# Designing a small binder against a G39P-domain protein

The target is a protein containing the N-terminal domain of the replicative helicase inhibitor G39P. The site considered here takes in its first helix, neighbouring loops and helices, and a helical stretch near its C-terminus.

Target sequence: MRLTETGALLALISAYDNRNFNEETTAAWYDLLSPYTLAEAKHAVKKHYSETRDWLMPADVLRIIKTERRTRLAKVETIVPSRADMTDTAAELATTKALSKAIASGQLTPEQYGDYLRSDTPWSTYRRGILALKGAA

The starting design is a 94-residue minibinder with no reliably predicted position on the target.

Starting sequence: NSSSSSSISDWWRAAAAFLLVLDEGSPEEITEAIEELAEAIRASEGITEEQKQAVLQLLEALIDILDADEIDFEEYEELRSRLTDLLDKIYLSQ

Predicted starting complex, target first:
């Protein structure tokens, strides 16, 4: 996530617990949360305050995100590109990384991953199809 | 700096609301958030006119993409990335 997205997360947290935050606090949270998506962090904040009254620290957000990523990855035995993305080793590796990240972060469900493989289409094309379906809903 | 209580806070609150809806919202919800952010940017006194126009152009382009019969995901991701970069620069210049 970006610095402004970290600030947005802190604004959300403040809506639950009325904490104050500043640029220094935002930068400190950014240093820890930047590898993760705002969507994952937002979900982690909501989950925390739905389950406990404990004061939320960056470690609580990170623990929830990492646990959920491991759970999502465990639902998929092997992550491989479709045949359409197996043009060379570099393309194959890059697509495998992108799929792993999309599955881990929850952007791609196991059901959608199965559809991607059966469609025999490039990941870039399938990803555009997911957004079109979201827009049609 | 002030976290949530000034005129800077008004455009920042709209930007935070937009960023929070951007990944999960329907095209209609995202468009609504874009319109609210655009209004807050126009009303801001802490942002230069050049920065305002740059943000407003990107917001308009995002609305056009979201209003299309088929959403161009690559263009959407590019414009989202450019907008987020610009919001970071404005935030850091405060």
């Amino acid at each position: 996530m970006r610095l402004t997205e970290t600030g947005a997360l802190l604004a959300l947290i403040s809506a639950y617990d009325n904490r104050n935050f500043n640029e220094e606090t935002t930068a400190a949270w950014y240093d820890l949360l930047s590898p993760y998506t705002l969507a994952e962090a937002k979900h982690a904040v909501k989950k925390h305050y739905s389950e406990t009254r404990d004061w939320l620290m960056p470690a609580d957000v990170l623990r929830i995100i990492k646990t959920e990523r491991r759970t999502r990855l465990a639902k998929v035995e092997t992550i491989v590109p479709s045949r359409a993305d197996m043009t060379d080793t570099a393309a194959e590796l890059a697509t495998t990384k992108a799929l792993s990240k999309a599955i881990a972060s929850g952007q791609l469900t196991p059901e959608q991953y199965g559809d991607y493989l059966r469609s025999d289409t490039p990941w870039s094309t399938y990803r555009r199809g997911i957004l079109a379906l979201k827009g049609a809903a | 700096n002030s976290s949530s209580s000034s005129s800077i806070s008004d455009w920042w609150r709209a930007a935070a609301a937009f960023l929070l809806v951007l990944d999960e919202g329907s095209p209609e919800e995202i468009t609504e958030a874009i319109e609210e952010l655009a209004e807050a940017i126009r009303a801001s006194e802490g942002i230069t006119e050049e920065q305002k126009q740059a943000v407003l152009q990107l917001l308009e382009a995002l609305i056009d993409i979201l209003d299309a019969d088929e959403i161009d995901f690559e263009e959407y991701e590019e414009l989202r990335s450019r907008l987020t970069d610009l919001l970071d620069k404005i935030y850091l210049s405060q």

Every structure and effect described here comes from a computed model of the complex, not from measurement. All mutations are in the binder, and each mutant is built on and compared with the running best, initially the starting design.

## Binder helices 1 and 4

Binder Leu19 and Leu20 lie in helix 1, and Thr84 and Asp88 in helix 4; none has a dependable contact. What is the predicted binding outcome of L19W+L20F+T84E+D88H?

Result: A reduction. The mutant, with two large aromatics on helix 1, still has no settled pose, so contacts cannot explain the decline.

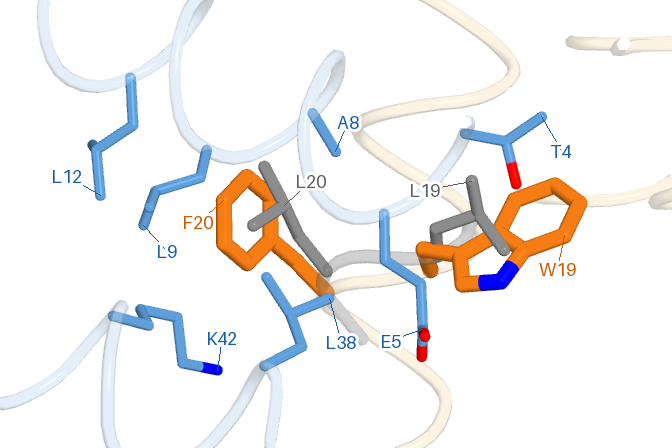
L20F and L19W near target Thr4, Ala8, Leu12 and Leu38, with old side chains gray, new ones orange and target residues blue. In every panel, a dashed line is a polar contact in that particular model; the text follows the consensus of the predictions, so the two can differ.

Binder Glu77, in helix 4, likewise has no known partner. Does L19M+L20A+E77D+T84E raise predicted binding?

Result: It doesn't; it lowers it. Flexible methionine, small alanine and two acidic replacements leave the binder unplaced, and no single mutation can be blamed.

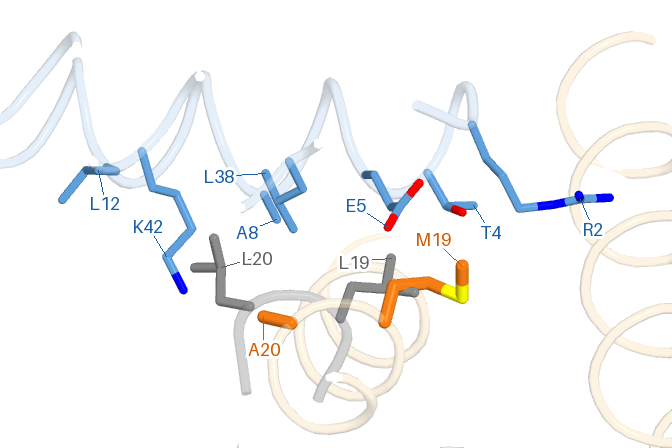
L19M and L20A near target Thr4, Ala8, Leu12 and Lys42.

Binder Ala16 in helix 1 and Asp23 in the following loop also lack defined contacts. What is the call on A16D+L20V+D23F: keep, cut or indifferent?

Result: Cut; predicted binding worsens. The mutant adds a charge to the helix and removes one from the loop, but yields no trustworthy pose to interpret.

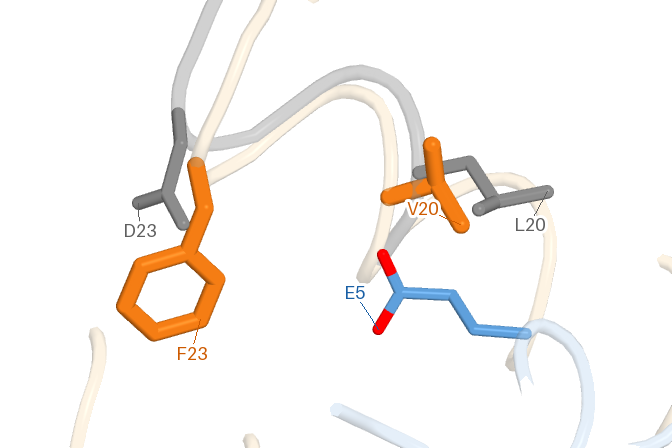
L20V and D23F with target Glu5, the old binder superimposed on the new pose.

L19A alone trims a helix 1 leucine with no established partner to a methyl group. Is this mutant predicted to bind less well than the running best?

Result: Yes, weaker binding is predicted. The pose remains uncertain, and the starting design stays the running best.

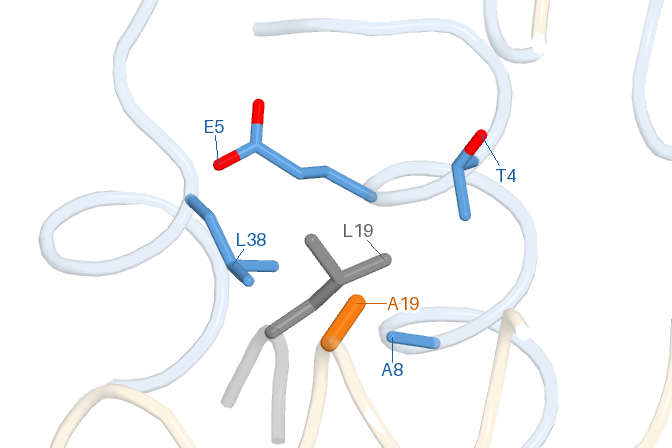
L19A near target Thr4, Glu5, Ala8 and Leu38.

L19A+E74V+T84I combines that trim with hydrophobic replacements for binder Glu74 and Thr84, neither of which has a defined contact from helix 4. Does predicted binding go up, down or stay flat?

Result: Up, by a large margin, and this mutant becomes the running best. A credible pose appears. Binder Val74 packs against target Arg128, Ile84 against target Arg2 and Thr4, and Ala19 grazes target Thr4, Glu5, Ala8 and Leu38.

The branched hydrophobic side chains probably suit the threonine's methyl group and the arginines' hydrocarbon stems. Since L19A alone fares worse, the gain seems to need at least one helix 4 mutation, though their shares cannot be separated.

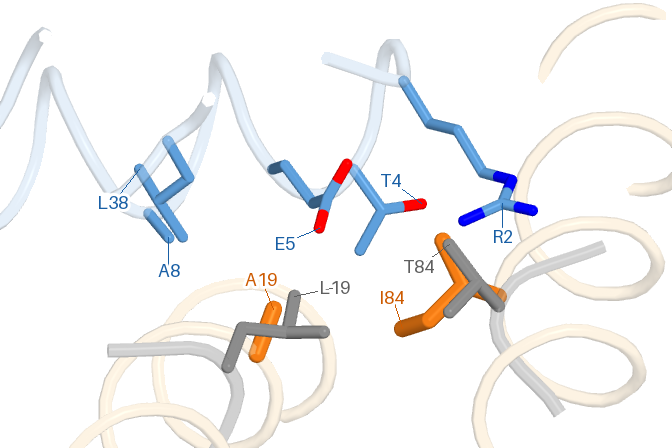
L19A and T84I near target Arg2, Thr4, Glu5, Ala8 and Leu38.

## Helix 4 and the target's two ends

Binder Leu92, near the end of helix 4, rests against target Leu3. Would you keep L92V or drop it?

Result: Keep it; predicted binding improves, making this the running best. The shorter valine only brushes target Leu3, so the contacts do not account for the gain.

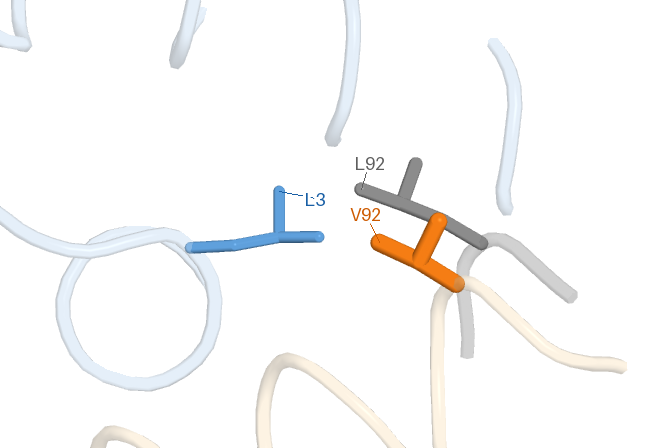
L92V beside target Leu3.

Binder Glu77 now packs against target Leu131 and forms a salt bridge with target Lys134. Binder Asp88 touches target Leu3 and hydrogen-bonds to target Thr4 and the backbone of both residues. What is the predicted outcome of E77K+D88K?

Result: A large reduction, with no reliable pose left. Aspartate is well suited to accepting hydrogen bonds from exposed backbone amides at the start of a helix, which lysine cannot do. Lysine at 77 would also face a like charge. Either change could be responsible.

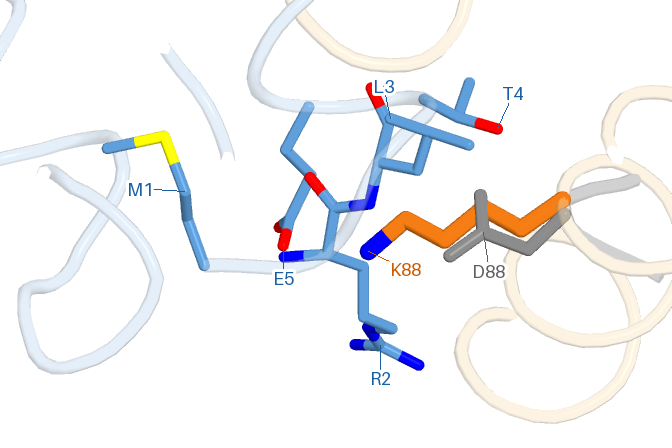
D88K near target Arg2, Leu3, Thr4 and Glu5, with the mutant overlaid on the earlier pose.

Binder Ser6, in a loop, skims target Asn22 and Glu23, while binder Ala16 sits against target Gly7. In helix 4, Glu78 pairs with target Arg128 and Asp88 bonds to target Leu3 and Thr4. Does S6P+A16S+E78Y+D88F raise predicted binding?

Result: It doesn't; it lowers it sharply, and the pose becomes uncertain. Phenylalanine cannot supply the aspartate's hydrogen bonds, nor tyrosine the glutamate's charge. Both are plausible causes among four simultaneous mutations.

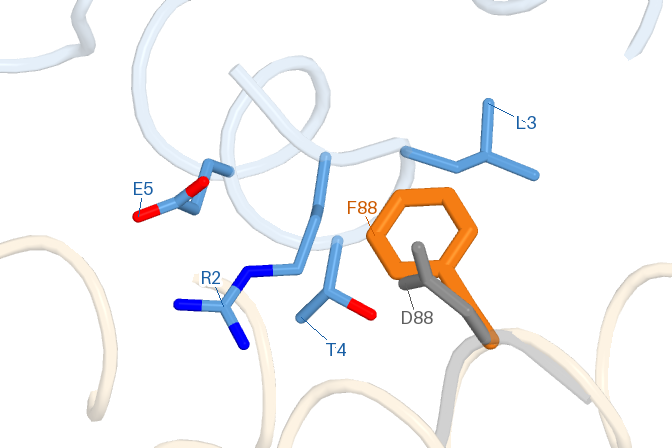
D88F near target Arg2, Leu3, Thr4 and Glu5, overlaid on the earlier pose.

Binder Ile8, in a loop, contacts target Phe21. Binder Asp85 packs and forms a salt bridge with target Arg2, one helical turn from binder Asp88 and its hydrogen bonds. Is I8F+D85A+D88W a keep, a cut or indifferent?

Result: Cut; predicted binding is far worse and no dependable pose survives. Removing both carboxylates probably costs the polar grip on the target's N-terminus, although the larger ring at 8 may contribute.

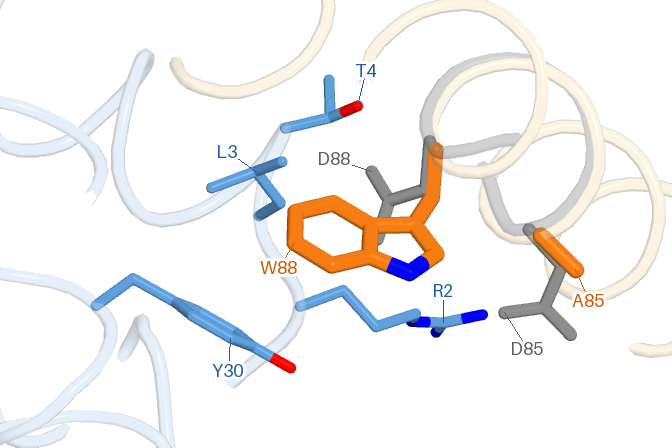
D88W and D85A near target Arg2, Leu3, Thr4 and Tyr30, overlaid on the earlier pose.

## The helix 1 face and its helix 4 neighbours

In binder helix 1, Ala15 grazes target Thr4, Ala16 meets target Gly7, and Leu20 packs against target Ala8, Leu12 and Lys42. Binder Ser81 hydrogen-bonds to target Arg2. Is A15L+A16T+L20D+S81W expected to bind less well than the running best?

Result: Yes, much weaker binding is predicted, with no settled pose. Aspartate at 20 would put a charge against a largely hydrophobic patch, and tryptophan is a bulky substitute for serine. Neither effect is isolated.

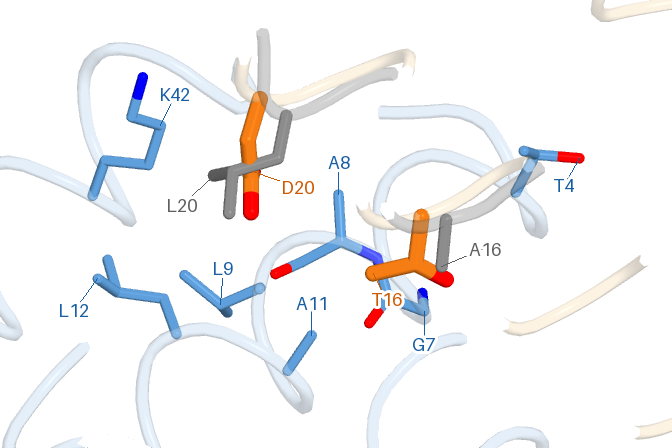
L20D and A16T near target Gly7, Ala8, Leu12 and Lys42, overlaid on the earlier pose.

Binder Trp12, in helix 1, lies against target Leu3 and Thr4. Binder Asp85 pairs with target Arg2, and binder Asp88 bonds to the target backbone. Does W12K+D85E+D88F send predicted binding up, down or leave it flat?

Result: Down, steeply, and the binder is no longer reliably placed. Position 85 keeps its charge, but the aromatic surface at 12 and the carboxylate at 88 are gone. Every mutant replacing Asp88 so far fares worse, which suggests it matters, though it is never changed alone.

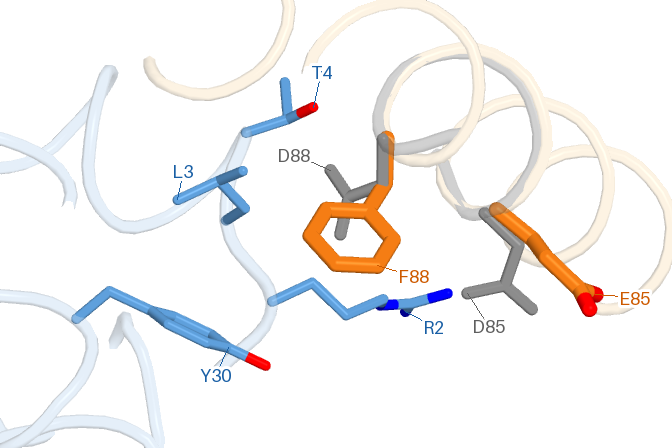
D88F and D85E near target Arg2, Leu3, Thr4 and Tyr30, overlaid on the earlier pose.

Binder Ala16 faces target Gly7, which has no side chain. Would you keep A16I or drop it?

Result: Either way; predicted binding hardly shifts, and the running best retains alanine. Isoleucine still contacts target Gly7, and binder Trp12 gains target Thr26. However, binder Leu20 loses target Leu12 and Lys42, and binder Asp23 loses its salt bridge to that lysine. The extra bulk may shift the helix, trading some contacts for others.

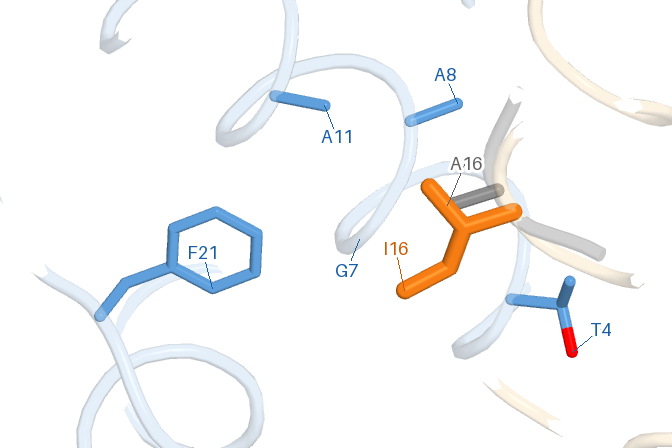
A16I near target Thr4, Gly7, Ala8, Ala11 and Phe21.

Binder Trp12 packs against target Leu3 and Thr4, while binder Phe73, in helix 4, covers target Gly135. What is the predicted outcome of W12F+F73Y?

Result: An improvement, and both mutations enter the running best. Binder Phe12 touches target Thr4, Phe21 and Thr26, and Tyr73 stays on target Gly135. Binder Val74 gains target Leu131, while binder Tyr91 loses target Glu23. The smaller ring at 12 may fit its recess better, but the credit belongs to the pair.

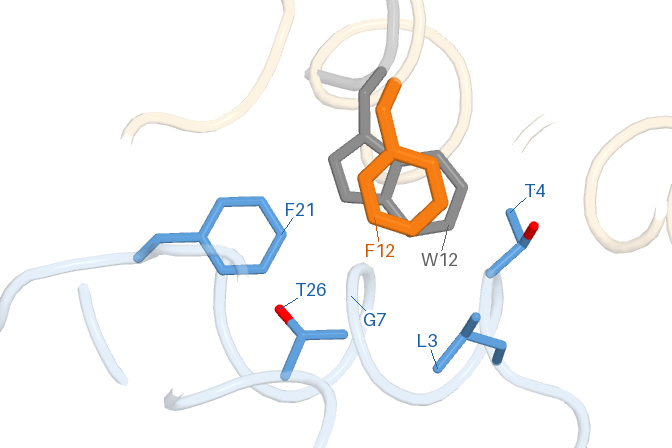
W12F near target Leu3, Thr4, Gly7, Phe21 and Thr26.

## The loops and adjoining helices

In the binder's first loop, Ser6 touches target Asn22 and forms a backbone-to-backbone hydrogen bond with target Glu23, which binder Ser7 grazes. Binder Glu24, in the loop after helix 1, pairs with target Lys46, and binder Ser81 bonds to target Arg2. Does S6G+S7E+E24D+S81N raise predicted binding?

Result: It does, and all four carry into the running best. Binder Gly6 keeps the backbone bond, which needs no side chain, and Glu7 lightly touches target Asn22 and Glu23. Binder Asp24 pairs with target Lys42 instead of Lys46, while Asn81 retains a hydrogen bond to target Arg2. The gain may reflect better polar geometry, but cannot be assigned to one mutation.

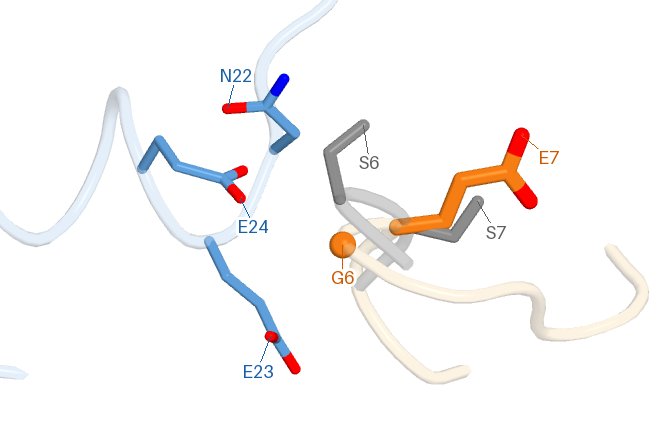
S6G and S7E near target Asn22, Glu23 and Glu24.

Binder Ser26, in the loop after helix 1, has no lasting target contact. What is the call on S26P: keep, cut or indifferent?

Result: Indifferent; predicted binding is about flat, so serine stays. Proline makes no steady contact either. Binder Asp23 gains packing against target Leu38, Ala39 and Lys42, perhaps through a stiffer loop, without evident benefit.

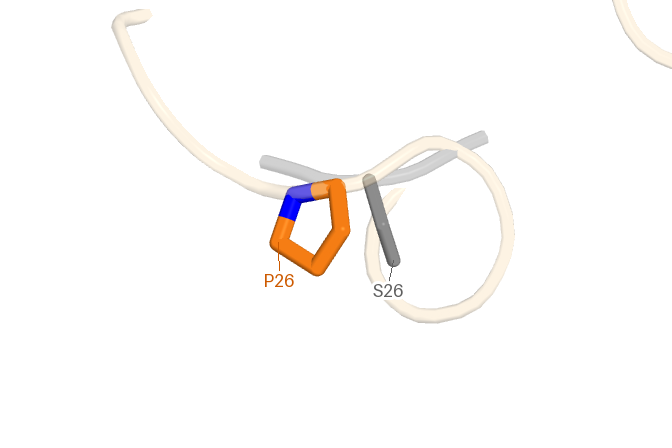
S26P, with no target residue close enough to be drawn.

Binder Ala15 and Leu87, in helices 1 and 4, brush target Thr4, and binder Ala19 packs against it. Binder Leu20 contacts target Ala8, Leu12 and Lys42, its backbone also hydrogen-bonding to that lysine. Is A15M+A19G+L20F+L87F predicted to bind less well than the running best?

Result: Yes, far weaker binding is predicted, and the pose is no longer dependable. Three larger side chains may crowd the interface, while glycine removes a packing methyl group and tends to destabilize helices. Their separate effects are unknown.

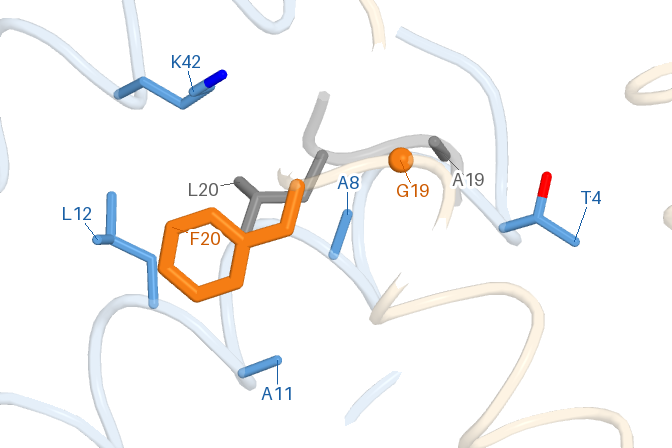
L20F and A19G near target Thr4, Ala8, Ala11, Leu12 and Lys42.

## What this target wants from a binder

The best design overall carries S6G+S7E+W12F+L19A+E24D+F73Y+E74V+S81N+T84I+L92V. Its modelled interface is confident, and its predicted binding is far better than that of the starting design.

Final sequence: NSSSSGEISDWFRAAAAFALVLDDGSPEEITEAIEELAEAIRASEGITEEQKQAVLQLLEALIDILDADEIDYVEYEELRNRLIDLLDKIYVSQ

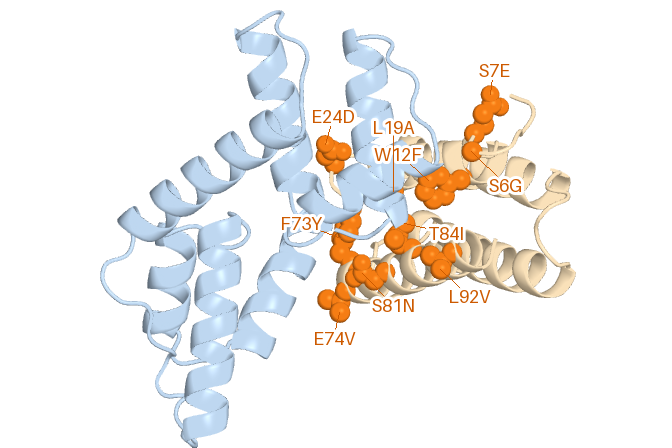
The final complex, with the target pale blue, the binder pale orange and side chains that differ from the start as orange spheres.

The predictions favor a mixed polar and hydrophobic grip on target Arg2, Leu3 and Thr4. Binder helix 4 provides a branched hydrophobe at 84, a hydrogen-bonding asparagine at 81, an acid at 85 for the arginine, an aspartate at 88 for the exposed backbone, and an aromatic at 91 against the leucine. Valine is preferred to leucine at 92.

On binder helix 1, they favor phenylalanine at 12, alanine at 19 in combination with the helix 4 changes, and leucine at 20 against target Ala8 and Leu12. Alanine suffices at 16, where isoleucine adds no predicted benefit. At the edges, binder Gly6 and Ile8 meet the target from Phe21 to Glu23, Asp24 pairs with target Lys42, and Tyr73, Val74 and Glu77 cover the target's C-terminal helix.

The predictions disfavor combinations that remove binder Asp88, replace Leu20, reverse the charge at 77 or add several bulky groups around target Thr4. These warnings come from grouped mutations, so they mark risks rather than proven individual effects.